# A nanobody against molybdopterin converting factor subunit 1

The target was an archaeal molybdopterin converting factor subunit 1, and the binder was a nanobody, numbered here sequentially along its chain. All structures and changes in binding came from computation, not from experiment.

Target sequence: MVTVKFFASFREKIGKSEIKLSTGGETTVENVIEALEKKIPGLKKLIAEGNAVVALNEEVAAEDAVVKEGDEIAIFPPVSGGCRHD

Starting nanobody: QVQLQESGGGLVQAGGSLRLSCAASGSISDAKSLTWYRQAPGKQREWVATMFRGNVKDYASSVEGRFTLSRDNAKNTVYLQMNSLKPEDTAVYYCNLEIDGRDYWGQGTQVTVSS

Co-folded model of the target and the binder:
């Protein structure tokens, strides 16, 4: 299973702390997010508008990052100390 | 227009296995999703499992660990391997294909699990 965790405002707006998905091999962060969009309409818009950080196994990940069984994806807002916040 | 045909249903004892097939008349490689639903007599249609792009799969909690999706793009077919079947799995199973903004449905295949 691949675990997708939602934190802070994303958890609150989505109403879930995590969703588990399966892969039959390697996939990408983009493919996982597309599947999540089908389950949670508006998720991609929420990610874009919230400037979400998407991490794969505790490292910030690009859309083409490879996702395997057992991996963890975390979606959370930018933390305190971002460029536009005091 | 894409036509879908389910097959592989039948009568099986509890604890047994069946493999359902959903064969499409056209390519499934660009499909956004292929979903299995089931409907028991007198009940509402229930989501079972979905195959997304990139081989991403999602299962209802009632079937997770027992049912497994797979696909063969060369045959335009998605499979549902059903293991450890229970009487509660008795239903007509339908596949739905979402492609190019359209939904296509099969006619269904009967699965009956006897105790």
């Amino acid at each position: 299973m691949v675990t997708v965790k939602f934190f802070a405002s994303f958890r609150e707006k989505i109403g879930k702390s995590e969703i588990k998905l399966s892969t039959g091999g390697e996939t990408t962060v983009e493919n996982v997010i597309e599947a999540l969009e089908k389950k949670i309409p508006g998720l991609k818009k929420l990610i874009a508008e919230g400037n979400a950080v998407v991490a794969l196994n505790e490292e910030v990940a690009a859309e083409d990052a490879v996702v395997k069984e057992g991996d963890e994806i975390a979606i959370f807002p930018p933390v305190s100390g971002g460029c536009r916040h005091d | 227009q894409v036509q879908l045909q389910e097959s592989g249903g039948g009568l099986v004892q509890a604890g047994g296995s069946l493999r359902l097939s959903c064969a499409a008349s056209g390519s499934i490689s660009d499909a956004k999703s292929l979903t299995w639903y089931r409907q028991a007599p007198g009940k509402q249609r229930e989501w079972v499992a979905t195959m997304f792009r990139g081989n991403v799969k999602d299962y209802a909690s009632s079937v997770e660990g027992r049912f497994t999706l797979s696909r063969d793009n060369a045959k335009n077919t998605v499979y549902l391997q059903m293991n450890s079947l229970k009487p509660e799995d008795t239903a007509v199973y339908y596949c739905n294909l979402e492609i190019d903004g359209r939904d296509y449905w099969g006619q269904g295949t009967q699965v009956t699990v006897s105790s």

The starting design sat on the target mainly through CDR2. Its Val56 lay among target Leu21, Thr27, Asn31, Val32 and Ala35, and its Phe52 rested on the helical residues Ala35 and Lys38. The nanobody's Lys57 made a backbone hydrogen bond with Ser22 in a target strand, and the Gly54 backbone bonded to target Thr27. Two salt bridges joined binder Asp58 to target Lys39, and Glu98 of CDR3 to target Lys38.

## The target's strand and loop

The first design was N55S/E98T. Binder Asn55 had only grazed target residues Ser22 to Gly25, while Glu98 had paired with target Lys38. The calculation strongly disfavored this design and gave it no reliable placement. Threonine cannot form a salt bridge, which may have mattered, though the serine could also have contributed.

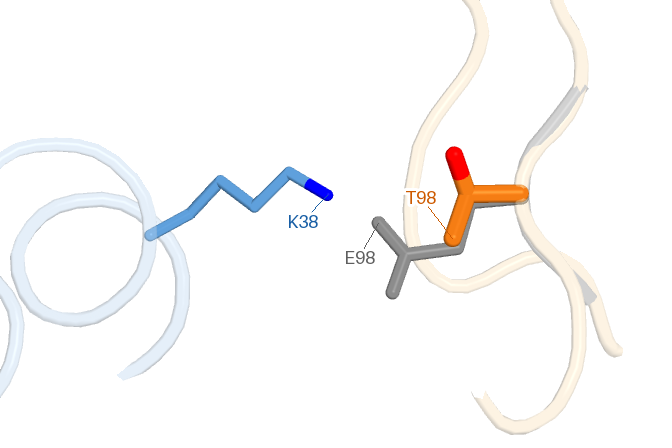
E98T near target Lys38, overlaid on the earlier pose, with the old side chain gray, the new one orange and target residues blue. Each close-up shows one of several predicted models, with close polar atoms joined by dashes; the text follows the consensus of the predictions, so the two can differ.

D30N/K57L changed Asp30 in CDR1, which had no lasting target contact, and Lys57, which lay against target Ser22. It was strongly favored and became the best design so far. Asn30 stayed clear of the target, while Leu57 kept the backbone bond and packed against both Ser22 and Thr23. Binder Asn55 now also made a backbone bond with target Gly24. Leucine plausibly covered the strand better than a flexible, charged lysine, although the two substitutions were not separated.

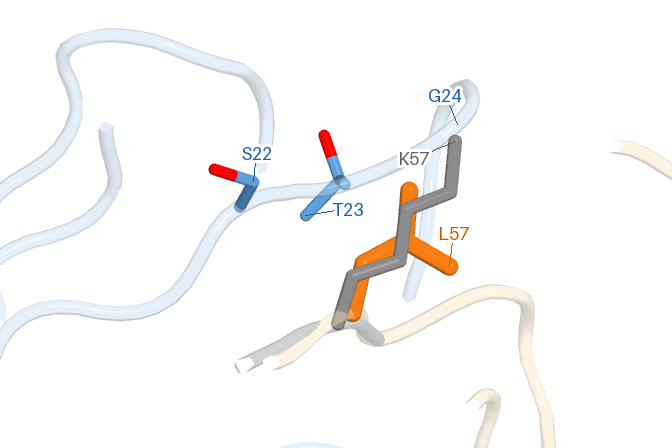
K57L beside target Ser22, Thr23 and Gly24.

On this new background, N55G/L57K replaced the asparagine bonded to target Gly24 and the leucine covering Ser22 and Thr23. The calculation came out heavily against it, and the binding mode became uncertain. Restoring lysine may have undone the added packing, and glycine may have loosened the turn.

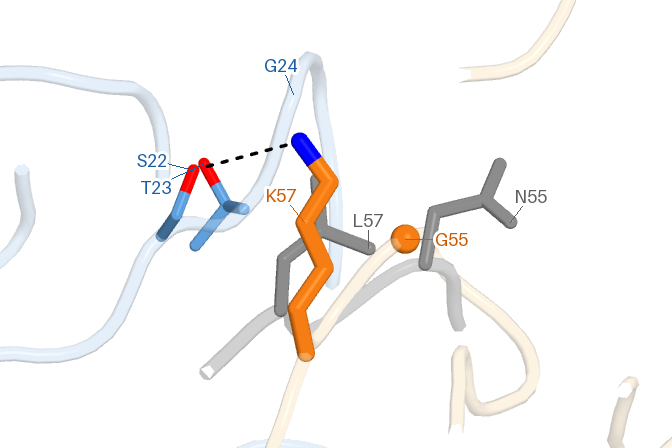
N55G and L57K with target Ser22, Thr23 and Gly24.

R53D/L57K combined the same change at the strand with a charge reversal at binder Arg53, which had brushed target Asn31. It was strongly disfavored, with no dependable pose. Lysine at 57 had allowed a defined pose in the starting design, so the aspartate may have added a penalty of its own.

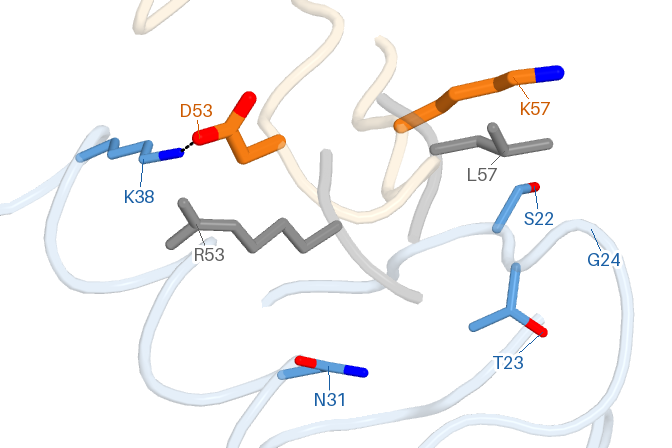
R53D and L57K with target Ser22, Thr23, Asn31 and Lys38.

## The helix face and the CDR2 turn

F52Y/D58E altered the ring resting on target Ala35 and Lys38, and the acid that touched target Leu21 and paired with Lys39. The calculation disfavored it. Both new residues kept their predecessors' partners, including the salt bridge, so the contacts did not explain the loss.

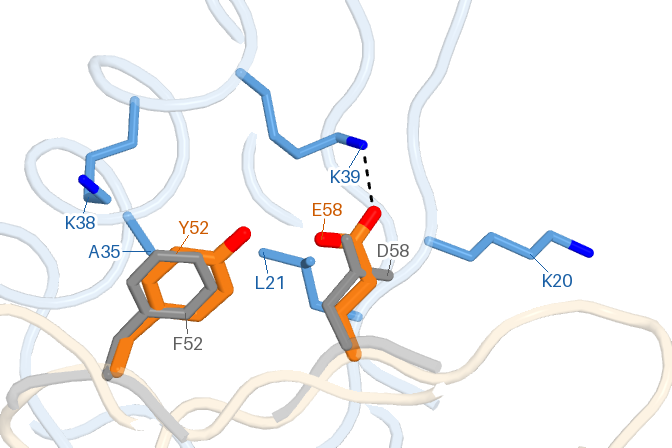
F52Y and D58E against target Leu21, Ala35, Lys38 and Lys39.

Next came G54T/Y59Q. Binder Gly54 had bonded to target Thr27 through its backbone, and Tyr59 had made only glancing contact with target Ser22. The design was disfavored by a wide margin and could not be placed with confidence. Glycine adopts backbone angles that are difficult for other residues, so a branched threonine may have strained the turn.

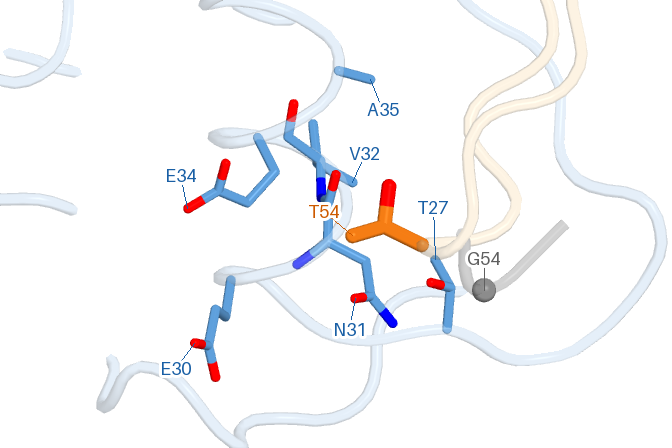
G54T overlaid on the earlier pose near target Thr27, Asn31 and Ala35.

G54L/L57N replaced that glycine, next to target Thr27, and the leucine lying over target Ser22 and Thr23. The calculation strongly disfavored the pair, leaving the complex poorly defined. Either bulk in the turn or a smaller, polar residue on the strand could have been responsible.

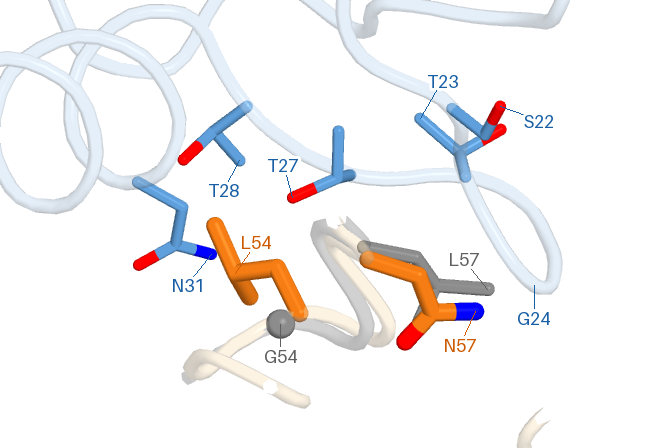
G54L and L57N overlaid on the earlier pose by target Ser22, Thr23 and Thr27.

In F52Y/G54P, the substitutions fell on the ring against target Ala35 and Lys38 and on the backbone link to Thr27. This design was heavily disfavored, and no trustworthy pose emerged. Tyr52 had retained its contacts in F52Y/D58E, which made proline the likelier cause: it restricts the backbone and lacks an amide hydrogen.

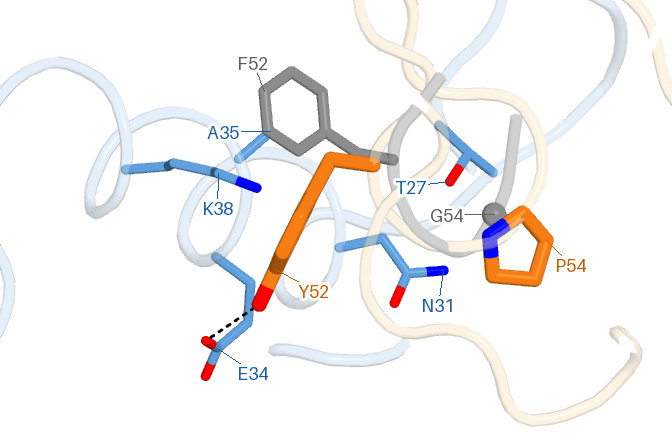
F52Y and G54P near target Thr27, Ala35 and Lys38.

N55S/V56I changed the asparagine against target Gly24 and the valine nestled between target Leu21 and the helix. The calculation ran strongly against it and settled on no clear arrangement. Serine might have supported the turn less well, or isoleucine's extra carbon might have crowded a snug site.

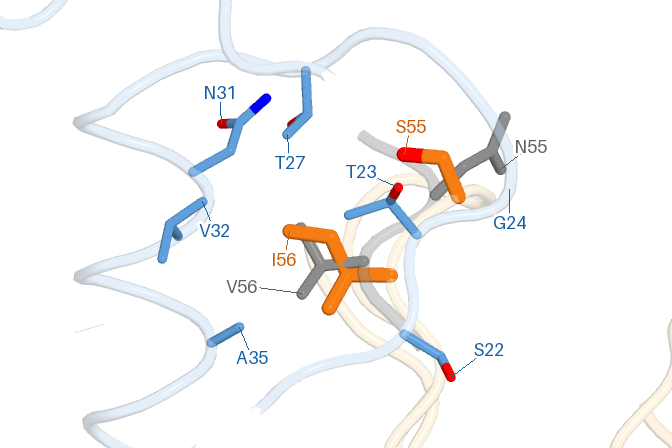
N55S and V56I among target Gly24, Thr27, Val32 and Ala35.

With F52M/G54Y, the binder exchanged the phenylalanine on target Ala35 and Lys38 and the glycine bonded to Thr27. The result was strongly disfavored, and its position on the target was uncertain. Methionine offers no flat ring to lay on the helix, and tyrosine may have been too large for the turn.

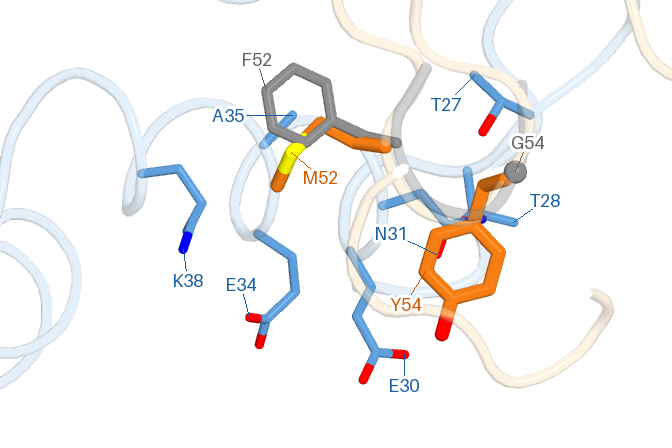
F52M and G54Y overlaid on the earlier pose near target Thr27, Ala35 and Lys38.

N55Y/E98W put aromatic residues where the binder had met target Gly24 and formed its salt bridge to Lys38. The calculation disfavored this by a large margin, without a credible pose. Losing the charge pair and adding bulk to the turn were both possible reasons.

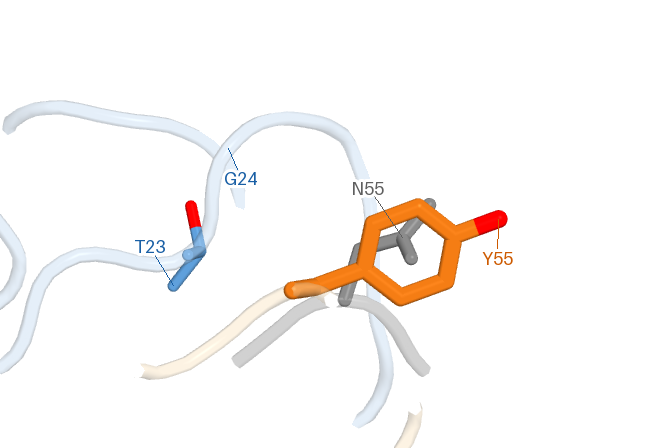
N55Y beside target Thr23 and Gly24.

## The cleft between strand and helix

G54K/L57Y changed the binder's contacts on either side of the cleft, at target Thr27 and at Ser22 and Thr23. It was strongly disfavored, with no settled binding mode. Since small, large, polar and nonpolar replacements for Gly54 had fared alike, the loss of glycine itself was a reasonable suspect.

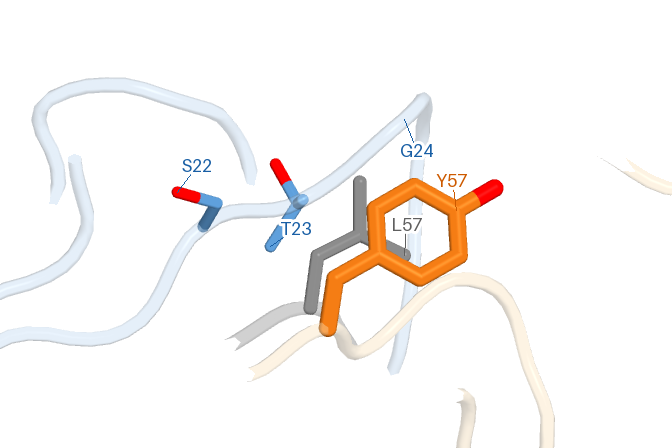
L57Y next to target Ser22, Thr23 and Gly24.

G54Q/V56T replaced the glycine at target Thr27 and the valine touching target Leu21, Val32 and their neighbors. The calculation weighed heavily against it and could not position it reliably. Threonine resembles valine in shape but brings a hydroxyl into a partly nonpolar site, which may have compounded the change in the turn.

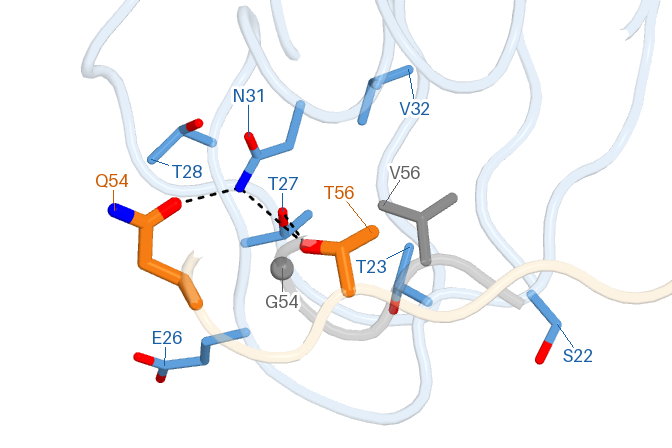
G54Q and V56T near target Thr27, Asn31 and Val32.

V56I/L57I made conservative changes to the valine in the cleft and the leucine over target Ser22 and Thr23. The design was strongly disfavored. Ile56 touched the same target residues as valine had, while Ile57 kept the backbone bond but lost its packing on Ser22 and Thr23. Branching closer to the backbone probably suited that surface less well, though crowding by Ile56 remained possible.

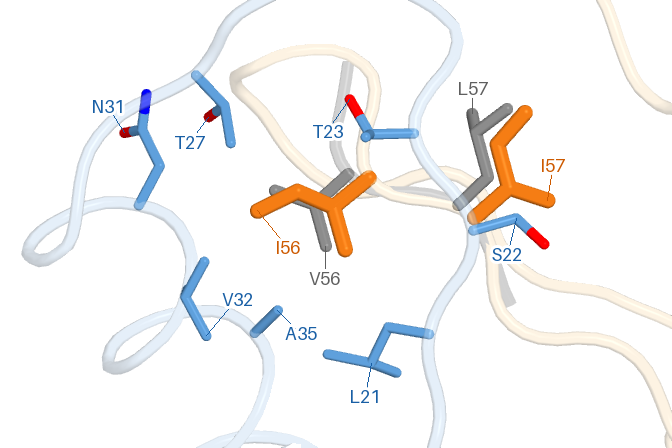
V56I and L57I with target Leu21, Ser22, Thr23, Val32 and Ala35.

N55Y/L57P replaced the binder residues whose backbones bonded to target Gly24 and Ser22. The calculation strongly disfavored it, and the pose was left in doubt. Proline cannot donate a backbone hydrogen bond, so it may have broken the pairing with the strand, and the tyrosine may also have interfered.

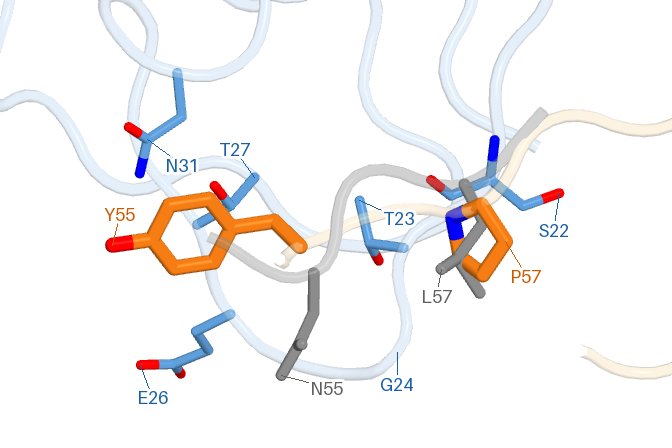
N55Y and L57P overlaid on the earlier pose by target Ser22, Thr23 and Gly24.

## CDR1 and CDR3

K32A/I99L changed Lys32 in CDR1 and Ile99 in CDR3, neither of which had held a steady contact with the target. It was favored by the calculation and became the best design so far. Ala32 lightly touched target Lys38, and Leu99 remained out of contact. Removing a positive charge near that lysine may have eased repulsion, but neither substitution was tested alone.

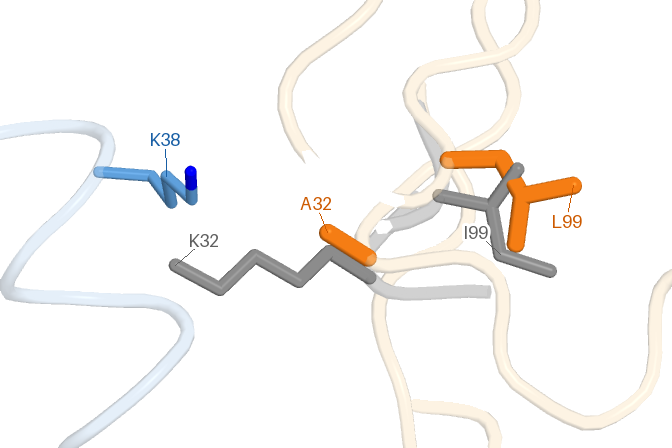
K32A and I99L with target Lys38.

## What the target asks of a binder

The best design overall carried D30N, K32A, K57L and I99L, and was strongly favored over the start. Its interface was confidently modelled and also included framework Glu64 resting on target Met1.

Final nanobody: QVQLQESGGGLVQAGGSLRLSCAASGSISNAASLTWYRQAPGKQREWVATMFRGNVLDYASSVEGRFTLSRDNAKNTVYLQMNSLKPEDTAVYYCNLELDGRDYWGQGTQVTVSS

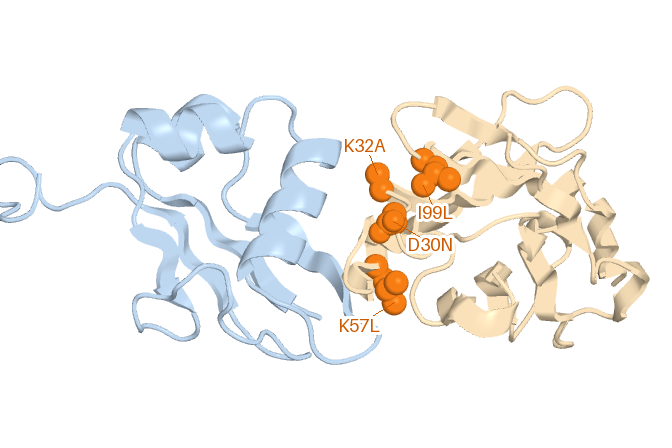
The final complex, with the target pale blue, the binder pale orange and side chains that differ from the start as orange spheres.

The predictions favored a CDR2 that pairs backbone to backbone with target Ser22 and Gly24 while seating a compact hydrophobic side chain between the strand and helix. On the binder, that meant glycine at 54 and asparagine at 55 in the turn, valine at 56 in the cleft, and leucine at 57 over target Ser22 and Thr23. Phenylalanine at 52 covered the helix, and the acids Asp58 and Glu98 met target Lys39 and Lys38.

The predictions argued against replacing Gly54 or Asn55, putting proline in this segment, reshaping Val56 or Leu57, or removing the charge at 98. A lysine at binder position 32, close to target Lys38, may also be worth avoiding. Because every design changed two residues at once, these preferences for individual positions remain inferences.